The binder covers a surface made mostly of loops, together with a short piece of helix and part of a strand, on ATP phosphoribosyltransferase from Pezizomycotina.

Target sequence: MAERFKLYWTVPASHLVATKEAVFKTGAGVYDEGKYVQVAFQITGQGQFMPVAAAGANPHTGTVDELEQVLEYKVEIVCVGRDVTKAAVAALKSAHPYEVPAYEVYKLEDF

Starting antibody Fv: VH: QVQLVQSGAEVKKPGSSVKVSCKASGGTFSNFAIHWVRQAPGQGLEWIGRIVFVDGTTNYNQKFKGRATITADKSTSTAYMELSSLRSEDTAVYYCARRLHPKAEYFGYWGQGTLVTVSS VL: QIQLTQSPSSLSASVGDRVTITCSASSSVFQMYWYQQKPGKAPKAWIYYTDKLLSGVPSRFSGSGSGTDYTLTISSLQPEDFATYYCQQDLEFPWTFGGGTKVEIK

In silico complex, binder last:
Amino acid sequence: MAERFKLYWTVPASHLVATKEAVFKTGAGVYDEGKYVQVAFQITGQGQFMPVAAAGANPHTGTVDELEQVLEYKVEIVCVGRDVTKAAVAALKSAHPYEVPAYEVYKLEDF
Amino acid sequence: QVQLVQSGAEVKKPGSSVKVSCKASGGTFSNFAIHWVRQAPGQGLEWIGRIVFVDGTTNYNQKFKGRATITADKSTSTAYMELSSLRSEDTAVYYCARRLHPKAEYFGYWGQGTLVTVSS
Amino acid sequence: QIQLTQSPSSLSASVGDRVTITCSASSSVFQMYWYQQKPGKAPKAWIYYTDKLLSGVPSRFSGSGSGTDYTLTISSLQPEDFATYYCQQDLEFPWTFGGGTKVEIK
Repeated sequence: MAERFKLYWTVPASHLVATKEAVFKTGAGVYDEGKYVQVAFQITGQGQFMPVAAAGANPHTGTVDELEQVLEYKVEIVCVGRDVTKAAVAALKSAHPYEVPAYEVYKLEDF
Repeated sequence: QVQLVQSGAEVKKPGSSVKVSCKASGGTFSNFAIHWVRQAPGQGLEWIGRIVFVDGTTNYNQKFKGRATITADKSTSTAYMELSSLRSEDTAVYYCARRLHPKAEYFGYWGQGTLVTVSS
Repeated sequence: QIQLTQSPSSLSASVGDRVTITCSASSSVFQMYWYQQKPGKAPKAWIYYTDKLLSGVPSRFSGSGSGTDYTLTISSLQPEDFATYYCQQDLEFPWTFGGGTKVEIK
């Protein structure tokens, strides 16, 4: 039996479709021997973060010390096999608007 | 404070190559890419490509594919952009740039620029 | 790739004038970014997420737009606002910039 993995990521609304499409092209999100494709679950949420003043003392370069809130989605897609999972992570990184992936991969057990 | 310091101006002949450096200091950059953007005299800005430090991932503007090579040395916090087969239209100021913070979708830090002049 | 067309390419206006710069995208984007660049200097980020000012940017600046059409407005032009302004899209690589709008003070 091929190993199964869940790939999770968060993404702003602007890149939700682009990241899903990139991940699907790798073969992720395919169920029941290909009877269902583009299979995903997504949750609408609000991401937040505060850029710290030490990173931007120049007022023209920063929004530092202010809480940023962004409409974001959390997307969940099952990947079958290590090769598909590795390709999906690489595709996600290339399509994601942030430079460091906000993603997680969980190995699924068979019960 | 984050600073990006670039190598000095260069004068090159057509057909040669140039390698511009960009040294980052004043912060961590493992979660960032260094981007390269050029500006020909009197012209606008043109994105060349980037390198992500944590995993070495590169992306290039297709216009420069085959001529541009972007690399990084984590031990010195330095990124490099090499452009080969230079033409006179490659005369420009070359900037390195970094996002303000990991979720910024714009460049908050810029190097001082490196003028590359290509003339016979 | 997504092309951005700025208009006008240059303008000359008096202190106190309202100035509007436009940026049109070749296909729809979710937001627009703007940079200010003074001669001999690197660009500075100015407006992000279409309408949010970076810290320290004077409140006379504003941004608006959606889809393919975006604007930067200076409500009352000041001498320190002479510069070239560039828009940028972030929807897809390569990130592209508008051709710039040079603002000169009479």

H: and L: mark the binder's heavy and light chains; unprefixed residues belong to the target. Numbering is sequential along each chain, without an antibody scheme. Every structure and outcome here is computed, and none has been measured.

## Step 1: Two CDR-H3 side chains

Problem: H:H101 rests against F49, and H:E105 against P97 and Y98. What does H:H101V/H:E105Y do?

Solution: It is predicted to be neutral, so the starting design stays. The tyrosine keeps both neighbours while the valine loses F49, suggesting that this contact is dispensable.

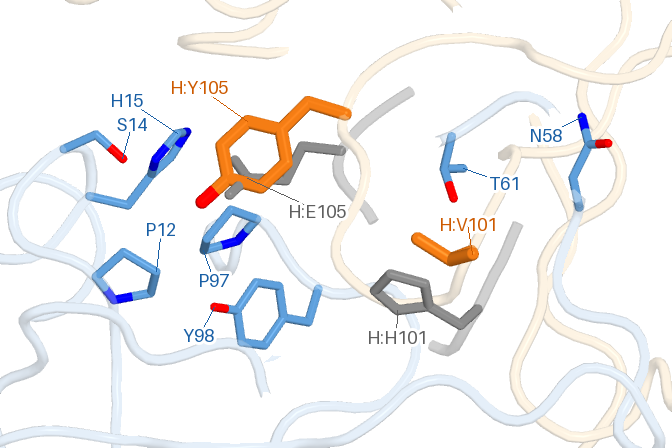
H:H101V/H:E105Y near P97 and Y98, with old side chains gray, new ones orange and target residues blue. In every panel, a dashed line is a polar contact in that particular model; only those that persist from model to model count as bonds in the text.

## Step 2: CDR-H3 and CDR-L1

Problem: H:G108 has no stable contact, and L:Q31 only grazes S14. Do the larger side chains of H:G108Y/L:Q31R help?

Solution: The variant ties in silico and is set aside. In a shifted pose, the tyrosine meets N58 and the arginine hydrogen-bonds to S14, but L:L54 leaves T61. Extra contacts need not improve a design.

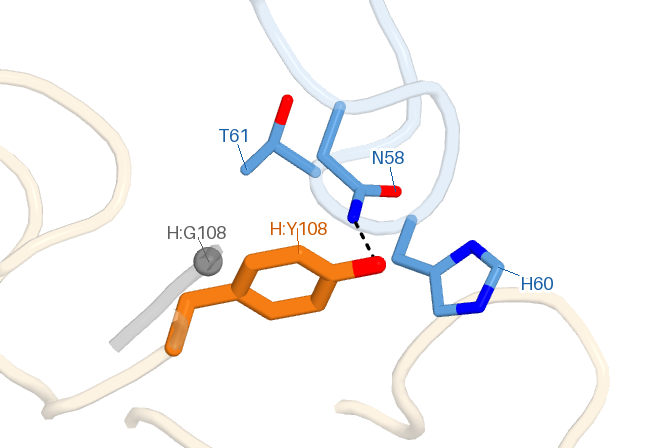
H:G108Y with N58, H60 and T61.

## Step 3: A CDR-H3 tyrosine

Problem: H:Y106 does not consistently touch the target. Does removing its ring with H:Y106T matter?

Solution: The prediction is neutral, and the tyrosine stays. Although the pose moves, threonine makes no lasting contact either, which may explain the tie.

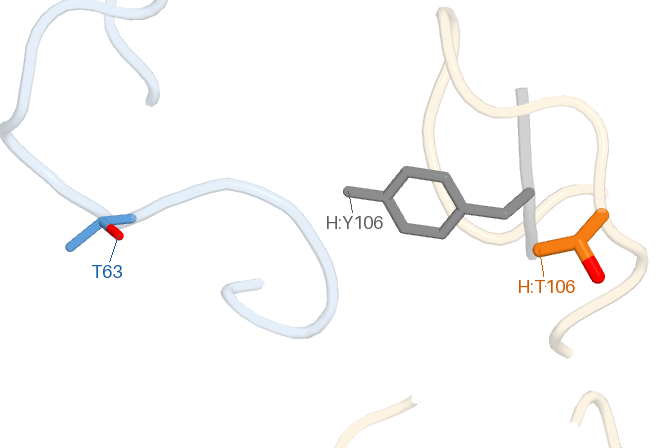
H:Y106T with T63.

## Step 4: A ring in CDR-L2

Problem: L:S55 lies against G62, their backbones hydrogen-bonded. How does L:S55F fare?

Solution: It matches the starting design in silico and is dropped. Phenylalanine gives up G62 and leans on H60, apparently an even trade.

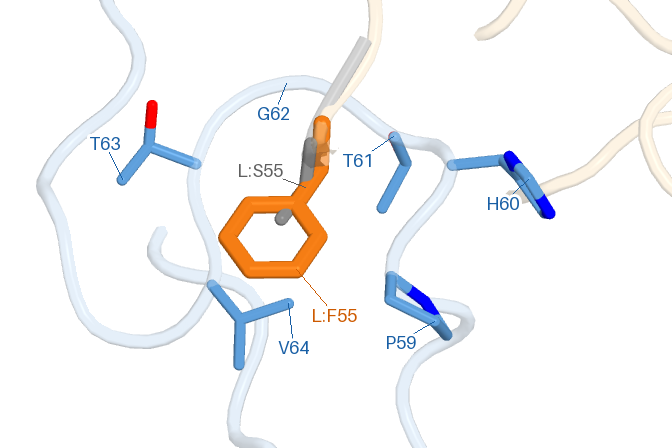
L:S55F with the loop from P59 to V64.

## Step 5: Methionines in CDR-L2

Problem: L:L54 touches T61 and G62, beside the bond from L:S55 to G62. What about L:L54M/L:S55M?

Solution: This pair is also predicted to be neutral and is not kept. L:M54 only brushes G62, while L:M55 loses the hydrogen bond but lies along G62, T63 and V64. This loop seems to accept several arrangements.

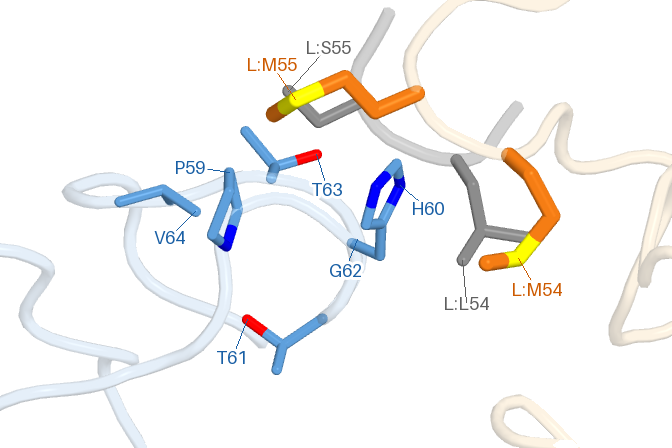
L:L54M/L:S55M with G62, T63 and V64.

## Step 6: CDR-H1 and CDR-H2

Problem: H:F32 grazes E99, and H:T57 has no regular partner. What follows from H:F32Y/H:T57I?

Solution: The computed effect is neutral, leaving the start as the best design so far. Tyrosine still grazes E99, isoleucine reaches K93, and H:Y109 bonds to the G56 backbone; these additions appear to count for little.

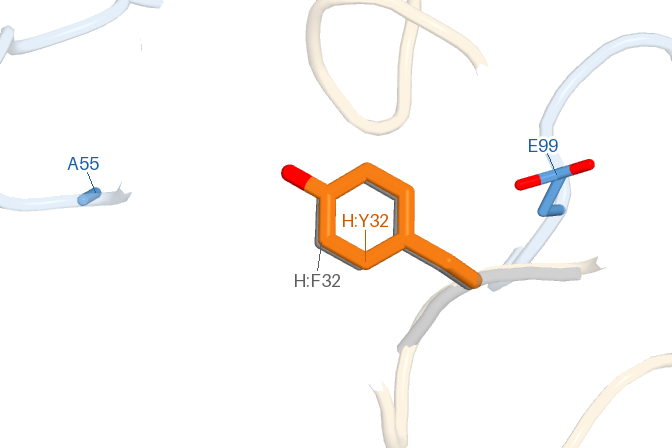
H:F32Y with A55 and E99.

## Step 7: Two smaller side chains

Problem: H:A33 touches E99 and binds it through a backbone hydrogen bond. Framework residue L:Y48 contacts T63 and hydrogen-bonds to E68. What does H:A33G/L:Y48L do?

Solution: It outperforms the start in silico, and both substitutions are carried forward. Leucine loses the tyrosine's contacts. Glycine keeps its bond to E99, H:P102 gains a backbone bond to the same residue, and H:R99 meets Y98. Removing a methyl group may let the target loop settle closer, though this step cannot separate the two substitutions.

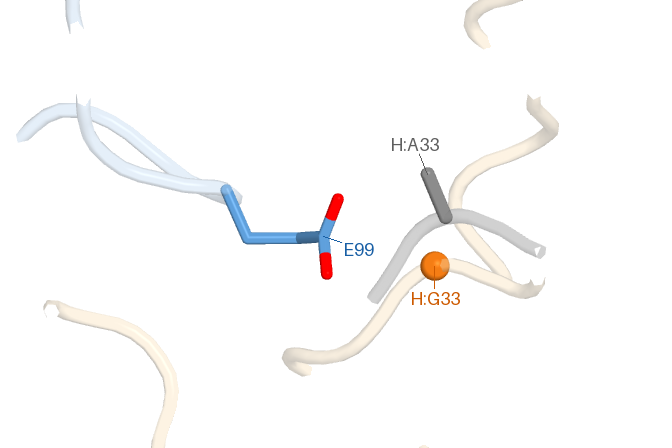
H:A33G with E99.

## Step 8: CDR-H2 and CDR-L1

Problem: H:V52 sits against E99, and L:F30 against S14. How does H:V52R/L:F30H compare?

Solution: It is level with the step 7 design in silico and is set aside. Histidine keeps S14, and arginine bonds to the backbones of K93, H96 and Y98. However, the pose shifts, and losing the H:R50 salt bridge to E99 and the L:L91 bond to H15 may cancel the gains.

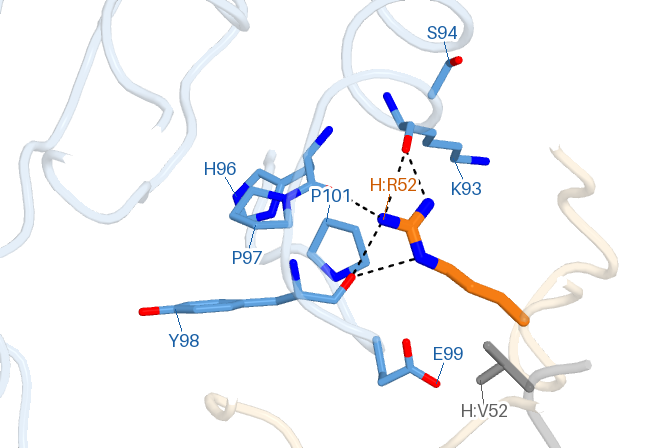
H:V52R with K93, H96, Y98 and E99.

## Step 9: Two amides

Problem: H:G26 skims G56, while H:R98 has no stable target contact. What does H:G26N/H:R98Q change?

Solution: The pair is predicted to be neutral and is dropped. Neither amide engages the target. Elsewhere, new hydrogen bonds to S94 and N58 may offset the lost one between H:G33 and E99.

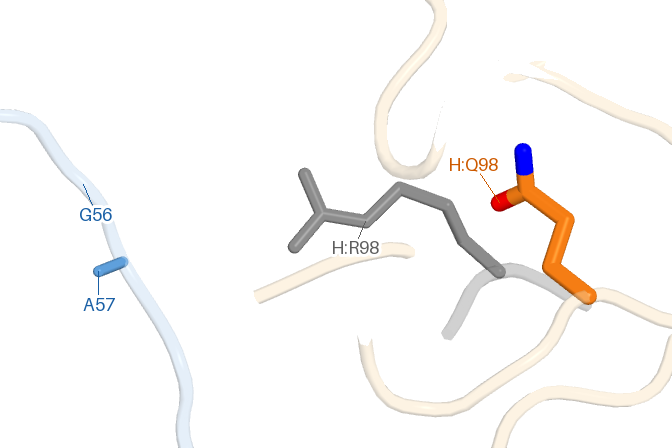
H:R98Q with G56 and A57.

## Step 10: CDR-H1 and CDR-L3

Problem: H:G26 skims G56, and the L:D90 backbone bonds to H15. What about H:G26Y/L:D90S?

Solution: It is predicted to be beneficial and becomes the best design so far. Both positions keep their old contacts, so these do not explain the gain, and neither substitution can be credited alone. Elsewhere, H:E105 gains a hydrogen bond to S14 and L:F30 touches A13, while H:D55 loses its salt bridge to K93.

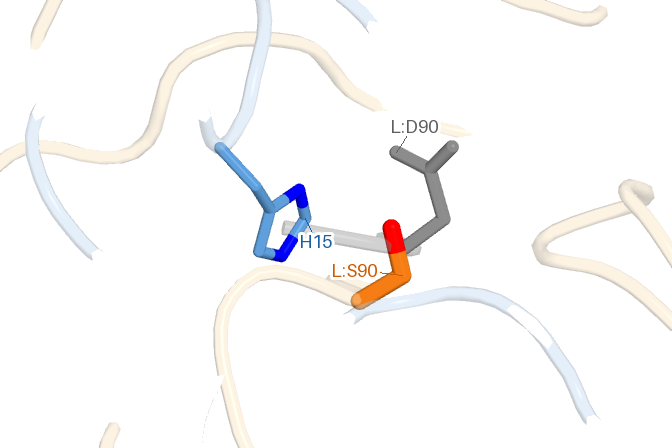
L:D90S with H15.

## Step 11: Beside S14 and H15

Problem: H:E105 bonds to S14 and touches P97; the L:S90 backbone bonds to H15. How does H:E105T/L:S90Q fare?

Solution: It underperforms in silico and is rejected. Glutamine keeps the H15 bond, and threonine contacts P97 and Y98 but not S14. The pose shifts and the H:P102 bond to E99 disappears; these lost hydrogen bonds are a plausible cause.

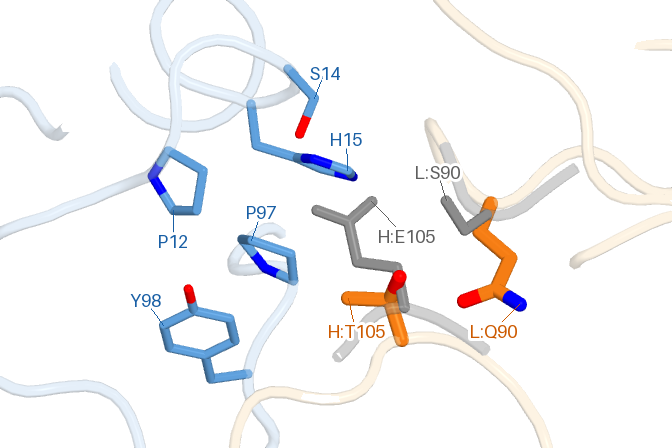
H:E105T/L:S90Q with S14, H15, P97 and Y98.

## Step 12: A hydroxyl and a charge reversal

Problem: H:F32 grazes E99, while H:R99 forms a salt bridge with it and bonds to the P97 backbone. What does H:F32Y/H:R99D do?

Solution: It is predicted to be strongly deleterious and is discarded. The complex cannot be modelled reliably, so new contacts are unknown. Since H:F32Y was tolerated in step 6, suspicion falls on the aspartate, which would put negative charge beside E99.

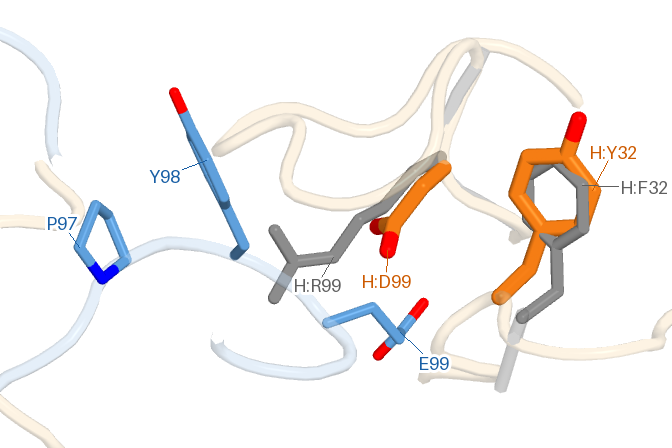
H:F32Y/H:R99D laid onto the earlier design's pose, with P97, Y98 and E99.

## Step 13: Isoleucine and tyrosine near E99

Problem: H:H35 hydrogen-bonds to E99, and H:R99 pairs with its charge. Can H:H35I/H:R99Y serve instead?

Solution: This variant underperforms by a wide margin in silico and is rejected. No dependable pose emerges. The E99 carboxylate probably loses partners it needs, although the two substitutions' shares are unknown.

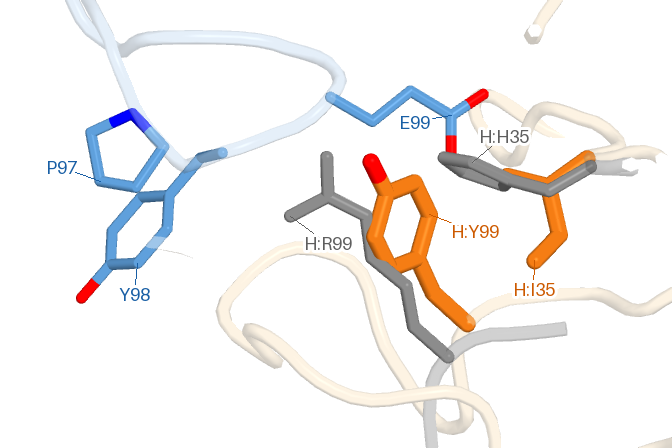
H:H35I/H:R99Y with P97, Y98 and E99.

## Step 14: Further along CDR-H3

Problem: H:L100 brushes N58; H:K103 lies on Y98 and forms a salt bridge with E72. What follows from H:L100S/H:K103E?

Solution: The predicted effect is neutral, so the step 10 design stands. Serine has no lasting contact, and glutamate keeps Y98 without the salt bridge, which therefore seems expendable.

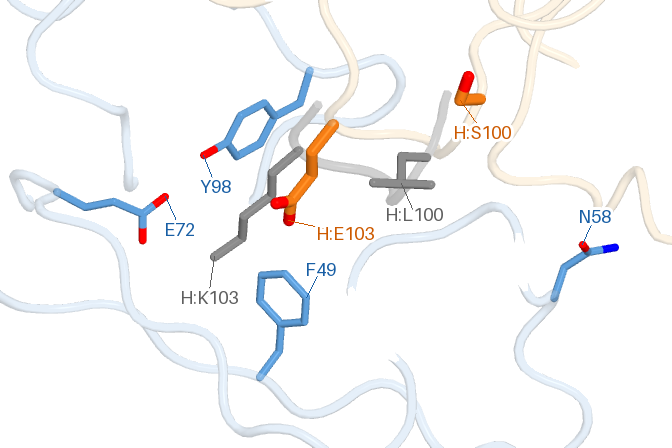
H:L100S/H:K103E with F49, N58, E72 and Y98.

## Step 15: A framework position

Problem: L:L48 makes no steady contact with the target. What happens when L:L48Y restores the original residue?

Solution: It far outperforms the best design so far in silico and is kept. The ring rests on T63, without its earlier bond to E68. Meanwhile H:R50 and H:D55 engage K93 and H:N59 bonds to S94, though links to E72, S14 and A13 are lost. Tyrosine's longer reach may steady the whole Fv on the target.

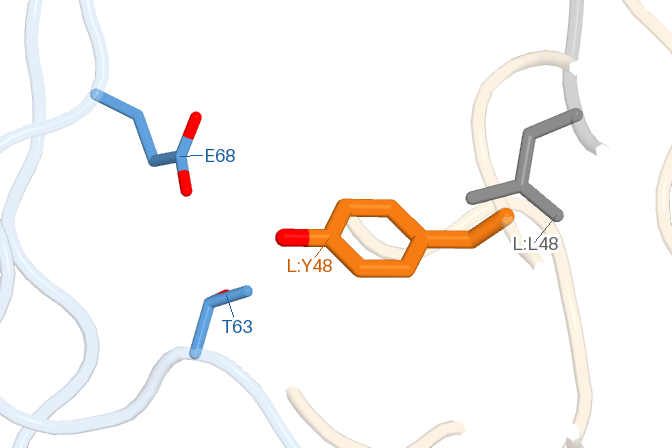
L:L48Y with T63 and E68.

## What the target wants

The step 15 design is the best overall, far outperforming the start in silico with H:G26Y/H:A33G/L:D90S.

Final sequence: VH: QVQLVQSGAEVKKPGSSVKVSCKASYGTFSNFGIHWVRQAPGQGLEWIGRIVFVDGTTNYNQKFKGRATITADKSTSTAYMELSSLRSEDTAVYYCARRLHPKAEYFGYWGQGTLVTVSS VL: QIQLTQSPSSLSASVGDRVTITCSASSSVFQMYWYQQKPGKAPKAWIYYTDKLLSGVPSRFSGSGSGTDYTLTISSLQPEDFATYYCQQSLEFPWTFGGGTKVEIK

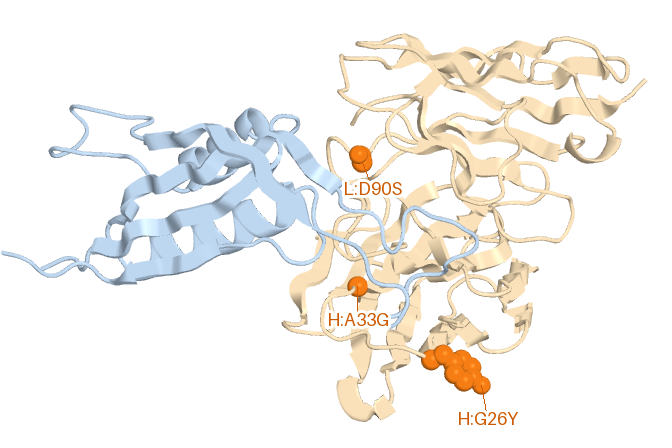
The final complex, target pale blue and binder pale orange, with H:G26Y/H:A33G/L:D90S as orange spheres.

The predictions favor surrounding E99 with positive charge and hydrogen bonds: arginines H:R50 and H:R99, histidine H:H35, and the backbones of H:G33 and H:P102. Glycine probably explains the step 7 gain, since reversing its companion substitution later helped. In the light chain they favor tyrosine L:Y48 against T63, the only gain traced to a single substitution. L:S90 and L:L91 hold H15 through their backbones, with the serine favored only as tested alongside H:Y26.

The predictions argue against replacing H:R99 with an acidic or aromatic residue, against leucine in place of L:Y48, and against the pair H:E105T/L:S90Q. Other bulky additions along the loop from N58 to V64 bring no predicted benefit.